# Design review: an antibody Fv against alkyl hydroperoxide reductase protein F

Target, a sequence from bacterial alkyl hydroperoxide reductase protein F: MLDTNMKTQLRAYLEKLTKPVELIATLDDSAKSAEIKELLTEIAELSEKVTFKEDNTLAVRKPSFLITNPGSHQGPRFCRFSAGS

Starting Fv, numbered sequentially along each chain: VH: EVQLVESGGGLVQPGGSLRLSCAASGFLFSIRSMNWVRQAPGKGLEWVGQIKSKSDGYTTHYAESVKGRFTISRDDSKNSLYLQMNSLKTEDTAVYYCARAALLTGAINYWGQGTTVTVSS VL: DIVMTQTPLSLSVTPGQPASISCKSSQSLVDSNGINLLNWVLQKPGQSPQRLIYEASNRLAGVPDRFSGSGSGTDFTLKISRVEAEDVGVYYCMQSKNLRTFGQGTKLEIK

Computed backbone of the complex, before any changes:
């Protein structure tokens, strides 16, 4: 389950966008990963500045996602989600 | 691809009952708040009600015009949304749309094609 | 319930000319985060409704920039800077602050 804190942080970040960004998710087969994928896909529908992709090869926590410049793997990573699986 | 397919519409007499179904695919149905919206012939859109996700307790809410007569339910194992309509009136004649709420904004972001209910003597 | 009132209910526009649709709510649509929970939806002839604008002023991806939303609190406006033939249909405002309520709709036609 996605909590209010995550949604608030994402809203704040998206309102400040001036350049294209990528949402790069690193996911496993858990229910939480499926929820994250659903949310990030939907966010990409809201703005032409935002794209979504998966890169499950990164050595990072799963689920997590990164907000970054296109082609980069640098930037803030979001990996704190409420346990509701 | 997101798909919402309504069924169960038809002709029914005033005072009768009808059950509508909506089959969902292409998204995680169980985490979505789901809505029914109707449109009377030649009229505008009218929200009918909603049912929230399992994590929100399957809570339901209804427009005043249908409260006590309509019941929304869901079966997450079948990716299905239902509308049980009882004590139907001629003013319930409409196209009934199944509609999905956005996760982030709460706004309705996908609509089905609708199923037609006609309440007439 | 929050009542949504649209004006005008019908609008006939020469192609290339602007159009403006007003939406007023009986209560403030601002949520606890300062966000206006007002949406604009278009229903083209023979089609299901589709989203145009969320949070009063944000165009969804793929919506032409001739569409703009503005307003805050209880007063909102949708503007089309230059109407094109593909813009015909019925435009609804919808609040999502307390359940859902639609305005009556504004039918846009080409003259």
């Amino acid at each position: 389950m996605l909590d209010t804190n995550m949604k608030t942080q994402l809203r704040a970040y998206l309102e400040k966008l001036t350049k294209p960004v990528e949402l790069i998710a690193t996911l496993d087969d858990s229910a939480k990963s499926a929820e994250i994928k659903e949310l990030l896909t939907e966010i990409a529908e809201l703005s032409e500045k935002v794209t979504f992709k998966e890169d499950n090869t990164l050595a990072v926590r799963k689920p997590s996602f990164l907000i970054t410049n296109p082609g980069s793997h640098q930037g803030p990573r979001f990996c704190r989600f409420s346990a509701g699986s | 691809e997101v798909q919402l397919v309504e069924s169960g519409g038809g002709l029914v007499q005033p005072g009768g009952s009808l059950r509508l179904s909506c089959a969902a695919s292409g998204f995680l149905f169980s985490i979505r708040s789901m809505n029914w919206v109707r449109q009377a012939p030649g009229k505008g859109l009218e929200w009918v009600g909603q049912i929230k996700s399992k994590s929100d307790g399957y809570t339901t809410h209804y427009a005043e015009s249908v409260k006590g007569r309509f019941t929304i339910s869901r079966d997450d194992s079948k990716n299905s949304l239902y509308l049980q309509m009882n004590s139907l009136k001629t003013e319930d004649t409409a196209v009934y749309y199944c509609a999905r709420a956005a996760l982030l904004t709460g706004a309705i972001n996908y609509w089905g094609q609708g199923t037609t209910v006609t309440v007439s003597s | 319930d929050i009542v949504m009132t649209q004006t005008p209910l019908s609008l006939s526009v020469t192609p290339g000319q602007p159009a403006s649709i007003s939406c007023k709510s009986s209560q403030s649509l601002v949520d606890s985060n300062g966000i206006n929970l007002l949406n604009w939806v278009l229903q083209k002839p023979g089609q299901s409704p589709q989203r145009l604008i969320y949070e009063a002023s944000n165009r969804l991806a793929g919506v032409p920039d001739r569409f703009s939303g503005s307003g805050s609190g209880t007063d909102f406006t949708l503007k089309i800077s230059r109407v094109e033939a593909e813009d015909v249909g019925v435009y609804y405002c919808m609040q999502s602050k307390n359940l859902r309520t639609f305005g009556q709709g504004t039918k846009l036609e080409i003259k």

All structures and binding outcomes here came from computation, and none was measured.

## CDR-H1 and the target's acidic helix

Round 1 made the heavy-chain change R32H. Arg32 had rested against target Glu38 and formed salt bridges with Glu38 and Glu42. With R32H in place, the target was predicted to be engaged far worse than by the starting design, which remained the incumbent. No reliable binding mode emerged. Histidine, shorter and mostly uncharged, probably could not replace those bridges.

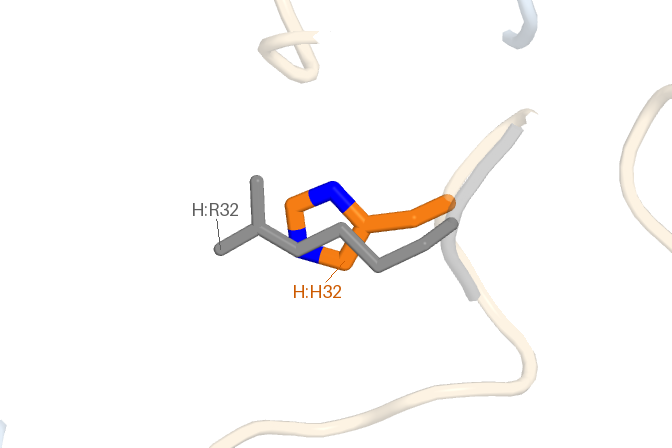
Heavy-chain R32H, with the old binder overlaid on the new pose, the old side chain gray and the new one orange; target residues, blue in close-ups, were too distant to draw. The close-ups each come from a single predicted structure, whose polar contacts are dashed; the text counts only contacts that most of the models share.

Round 2 combined heavy-chain R32Y+T105I, replacing the same arginine and a CDR-H3 threonine that had no stable target contact. On a quick computational pass, the pair seemed to help binding, and both were carried forward. Tyr32 lay against target Glu38 and hydrogen-bonded to it, while Ile105 met Leu46. Heavy-chain Leu104 also spread onto target Leu39, Glu42 and Leu46. The added nonpolar contact plausibly outweighed the lost salt bridges, though this round could not apportion credit.

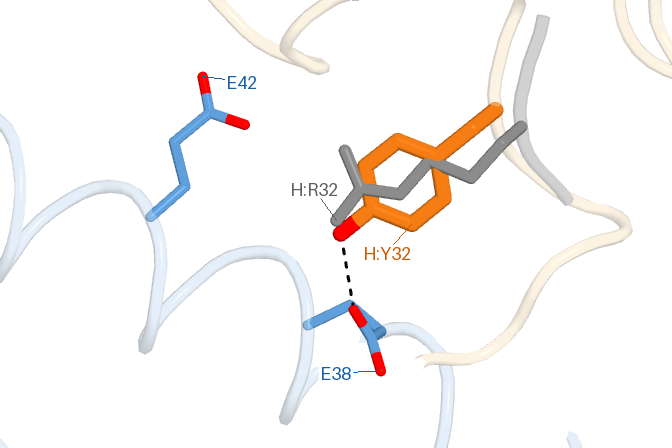
Heavy-chain R32Y with target Glu38 and Glu42.

## Around target Glu42 and Leu46

Round 3 tried light-chain R59W in CDR-L2, where arginine had only grazed target Leu46. For this binder, R59W was predicted to help binding, and it joined the incumbent. Tryptophan contacted target Leu14, Ile43, Leu46 and Ser47 and hydrogen-bonded to Glu15. Its broad ring likely suited this largely nonpolar patch better than a charged side chain.

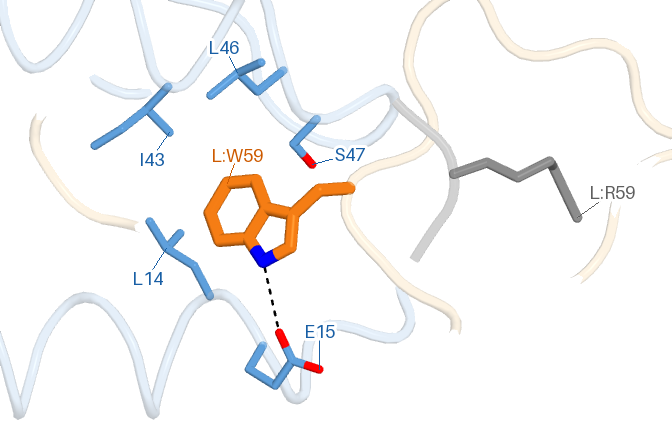
Light-chain R59W with target Leu14, Glu15, Ile43, Leu46 and Ser47, the old binder overlaid on the new pose.

Round 4 paired heavy-chain N109D + light-chain N33I. Asn109 in CDR-H3 had brushed target Glu42 and Leu46, and Asn33 in CDR-L1 had scarcely reached Thr8. Swapped into the incumbent, the changes impaired predicted binding and were dropped. Ile33 settled against target Thr8, Arg11 and Ala12, but Asp109 put a negative charge near Glu42, which lost its salt bridge to heavy-chain Arg100. Repulsion may have outweighed the new packing, although neither change was tested alone.

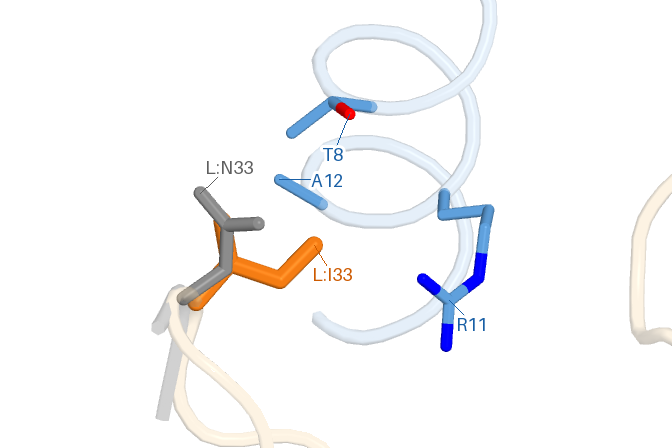
Light-chain N33I with target Thr8, Arg11 and Ala12.

Round 5 made heavy-chain R100S, replacing the CDR-H3 arginine that bridged to target Glu42. When R100S was introduced, the computed verdict was severe impairment, and the incumbent stood. The complex could not be modelled with confidence. Serine presumably lacked the reach and charge to complement the acidic helix, or the bulk to support the loop.

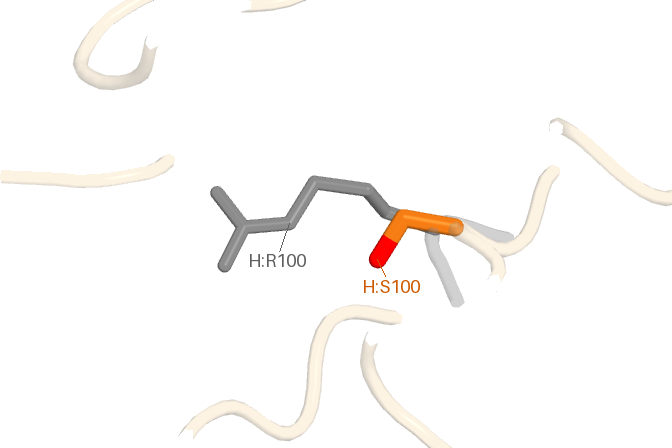
Heavy-chain R100S, the old binder overlaid on the new pose, with no target residue near enough to draw.

Round 6 tested light-chain L60Y in CDR-L2, where leucine had shared a backbone-to-backbone hydrogen bond with target Leu46. With L60Y in place, the modelled target was engaged better than by the incumbent, and the change was kept. Tyr60 leaned on Leu46 and the binder shifted. Heavy-chain Ser55 reached target Met1, and heavy-chain Leu104 regained contact with target Leu39 and a backbone hydrogen bond with Glu42, while heavy-chain Arg100 lost its salt bridge. The benefit may have come from this resettling as much as from the ring.

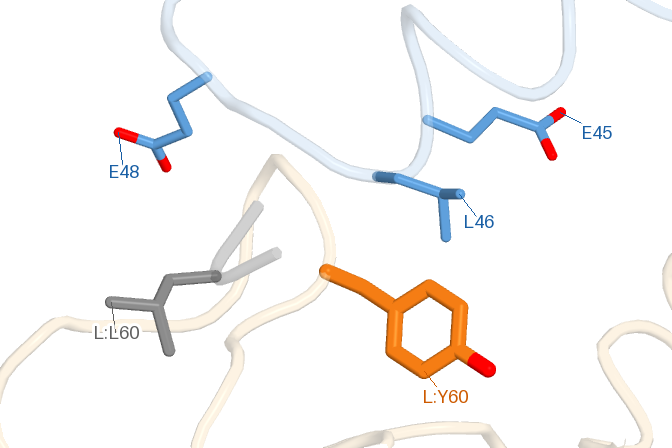
Light-chain L60Y with target Glu45, Leu46 and Glu48.

Round 7 combined heavy-chain Y110V + light-chain Y54L. Tyr110 in CDR-H3 had touched and hydrogen-bonded to target Glu45, while framework Tyr54 had lain against Leu46 and bonded to its backbone. A quick pass suggested that the pair hurt predicted binding, so neither was retained. Val110 made no lasting contact, and Leu54 still touched Leu46 but lost the hydrogen bond. Either tyrosine, or both, may have mattered for offering a ring and a hydroxyl together.

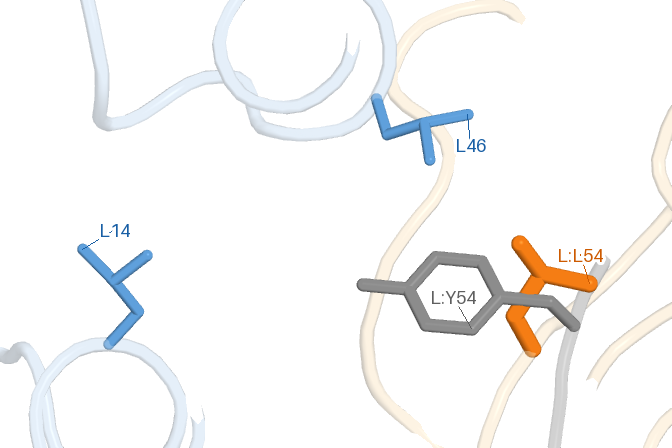
Light-chain Y54L with target Leu14 and Leu46.

## The tip of CDR-H3

Round 8 made heavy-chain L103R. Leu103 had contacted target Leu2 and Glu38, with a backbone hydrogen bond to Glu42. For this binder, L103R greatly hindered predicted binding and was set aside. Arginine kept the backbone bond and bridged to target Glu35, but lost the packing and sat near Lys7. The new salt bridge apparently could not repay the lost contact and the like-charge repulsion.

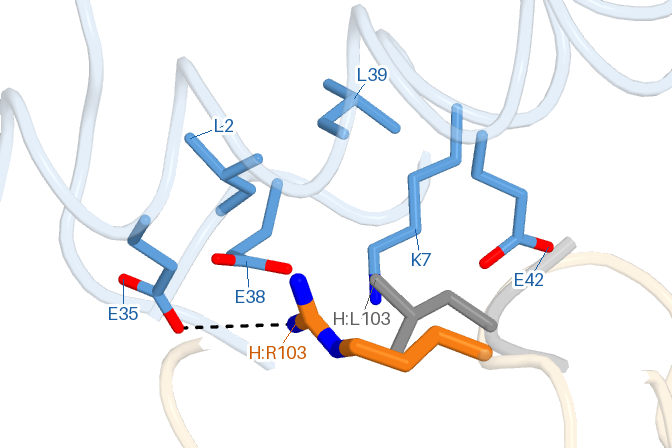
Heavy-chain L103R with target Leu2, Lys7, Glu35, Glu38, Leu39 and Glu42.

Round 9 tried heavy-chain L104R. Leu104 had nestled among target Lys7, Arg11, Leu39, Glu42, Ile43 and Leu46, with backbone hydrogen bonds to Arg11 and Glu42. Swapped into the incumbent, L104R sharply impaired computed binding and was discarded. No dependable pose remained. Forcing a positive charge into a nonpolar site flanked by Lys7 and Arg11 was probably costly.

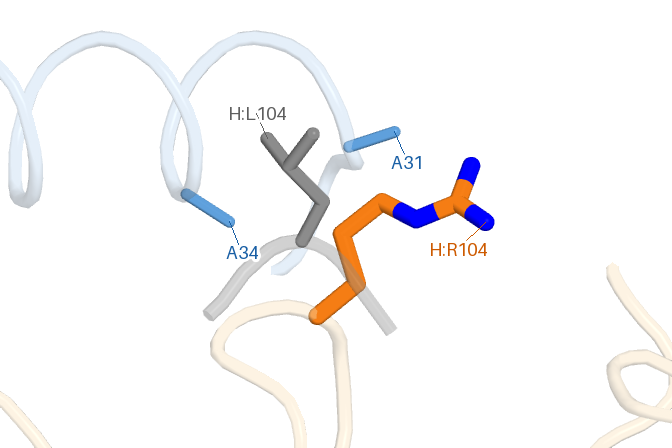
Heavy-chain L104R with target Ala31 and Ala34, the old binder overlaid on the new pose.

Round 10 replaced the same leucine, with the same contacts, through heavy-chain L104Q. Once it was introduced, the predicted verdict was again severe impairment, and leucine stayed. The binder's placement was also uncertain. Since glutamine is neutral, the likelier problem shared by both replacements was the loss of a hydrophobic side chain.

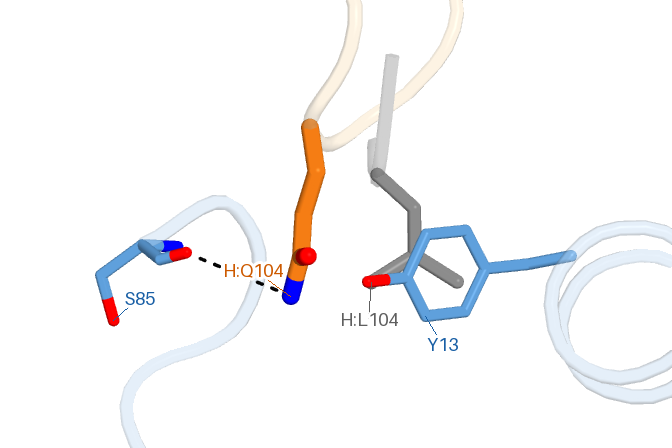
Heavy-chain L104Q with target Tyr13 and Ser85, the old binder overlaid on the new pose.

Round 11 restored the starting residue with heavy-chain I105T, where isoleucine had rested on target Leu46. With I105T in place, predicted engagement was worse than the incumbent's, so isoleucine remained. Threonine still reached Leu46, but heavy-chain Leu104 no longer did. This isolated a contribution from Ile105, perhaps through its larger nonpolar surface and the positioning of its neighbor.

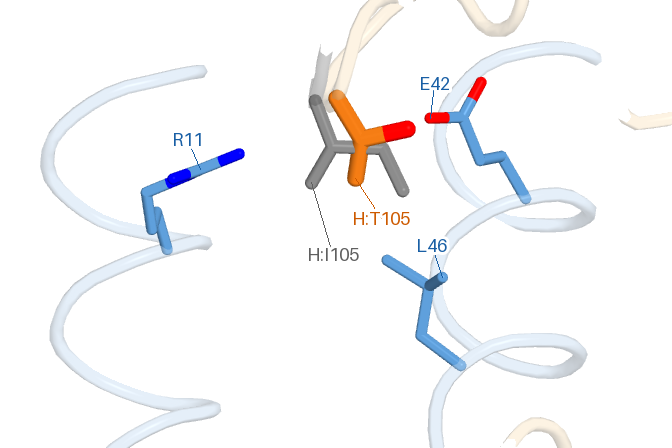
Heavy-chain I105T with target Arg11, Glu42 and Leu46.

## Along the target's glutamates

Round 12 paired heavy-chain L28A+Y32K in CDR-H1. Leu28 had covered target Ala34, Glu35 and Glu38, and Tyr32 had touched and hydrogen-bonded to Glu38. On a quick pass, the pair seemed to hurt computed binding badly and was dropped. Ala28 kept only its packing and backbone bond with Glu38, while Lys32 formed a salt bridge there. Charge pairing apparently did not make up for the lost leucine and aromatic surface, though the two effects were not separated.

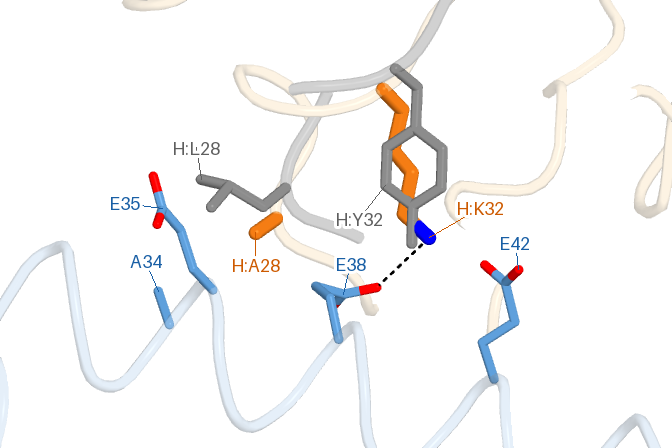
Heavy-chain L28A+Y32K with target Ala34, Glu35, Glu38 and Glu42.

Round 13 made heavy-chain Y110E, replacing the tyrosine that lay against and hydrogen-bonded to target Glu45. For this binder, Y110E was predicted to hinder binding greatly, and it was not kept. Both interactions vanished, leaving two negative side chains close together, where they probably repelled each other.

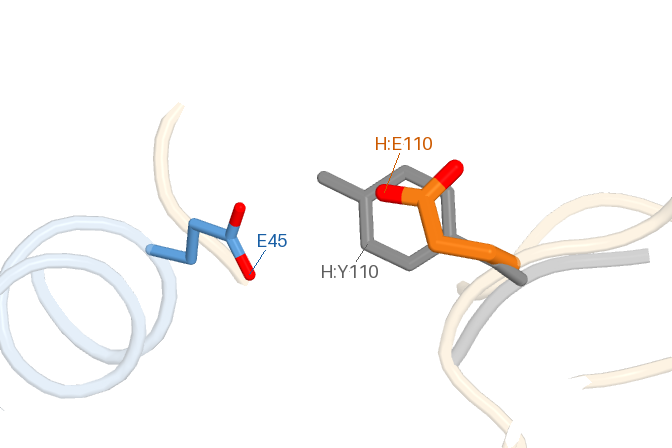
Heavy-chain Y110E with target Glu45.

Round 14 tested light-chain A61S in CDR-L2. Ala61 had touched target Glu45 and Glu48 and shared a backbone-to-backbone hydrogen bond with Glu45. Swapped into the incumbent, A61S left predicted binding about the same, and alanine was retained. Serine made the same contacts, as might be expected of another small residue at a position that bonded through its backbone.

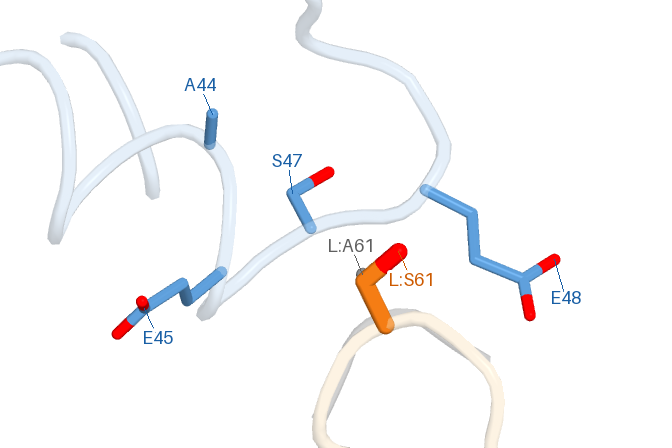
Light-chain A61S with target Ala44, Glu45, Ser47 and Glu48.

Round 15 tried heavy-chain A102V in CDR-H3, where alanine had only skimmed target Glu42. When A102V was introduced, the computed verdict was a large impairment, and the incumbent held. Valine pressed against target Glu42 and Leu46, while heavy-chain Leu104 lost its contacts with both. The extra bulk probably displaced that leucine, and contacts gained elsewhere did not compensate.

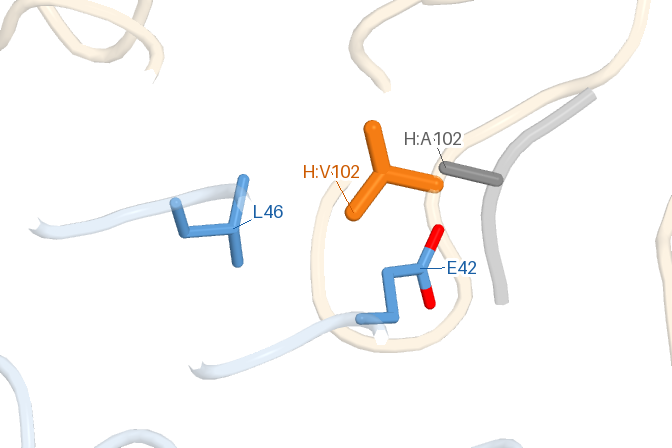
Heavy-chain A102V with target Glu42 and Leu46.

## The interface as a whole

The best design carried heavy-chain R32Y+T105I and light-chain R59W+L60Y. Its predicted binding ranked far above the start's, with moderate confidence in the modelled interface.

Its sequence: VH: EVQLVESGGGLVQPGGSLRLSCAASGFLFSIYSMNWVRQAPGKGLEWVGQIKSKSDGYTTHYAESVKGRFTISRDDSKNSLYLQMNSLKTEDTAVYYCARAALLIGAINYWGQGTTVTVSS VL: DIVMTQTPLSLSVTPGQPASISCKSSQSLVDSNGINLLNWVLQKPGQSPQRLIYEASNWYAGVPDRFSGSGSGTDFTLKISRVEAEDVGVYYCMQSKNLRTFGQGTKLEIK

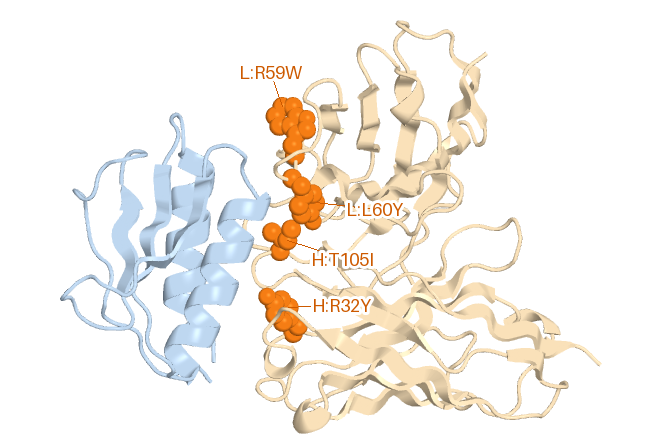
The final complex, with the target pale blue, the binder pale orange and the side chains that differed from the start as orange spheres.

The predictions favored a hydrophobic CDR-H3 tip: heavy-chain Leu104 against target Leu39, Ile43 and Leu46, flanked by heavy-chain Leu103 and Ile105, with a small Ala102 leaving room. They also favored aromatics nearby, with light-chain Tyr54 and Tyr60 on target Leu46 and heavy-chain Tyr110 on target Glu45. Heavy-chain Leu28 and Tyr32 covered target Glu38, though neither was assessed alone. Light-chain Trp59 and heavy-chain Arg100 were preferred when tested, but neither held a steady contact in the final model. Light-chain position 61 accepted alanine or serine.

The predictions disfavored polar or charged residues at the CDR-H3 tip, bulk at heavy-chain position 102, histidine at heavy-chain position 32, and acidic side chains facing target Glu42 or Glu45. Despite the target's many glutamates, variants that traded packing for a new salt bridge were predicted to bind worse.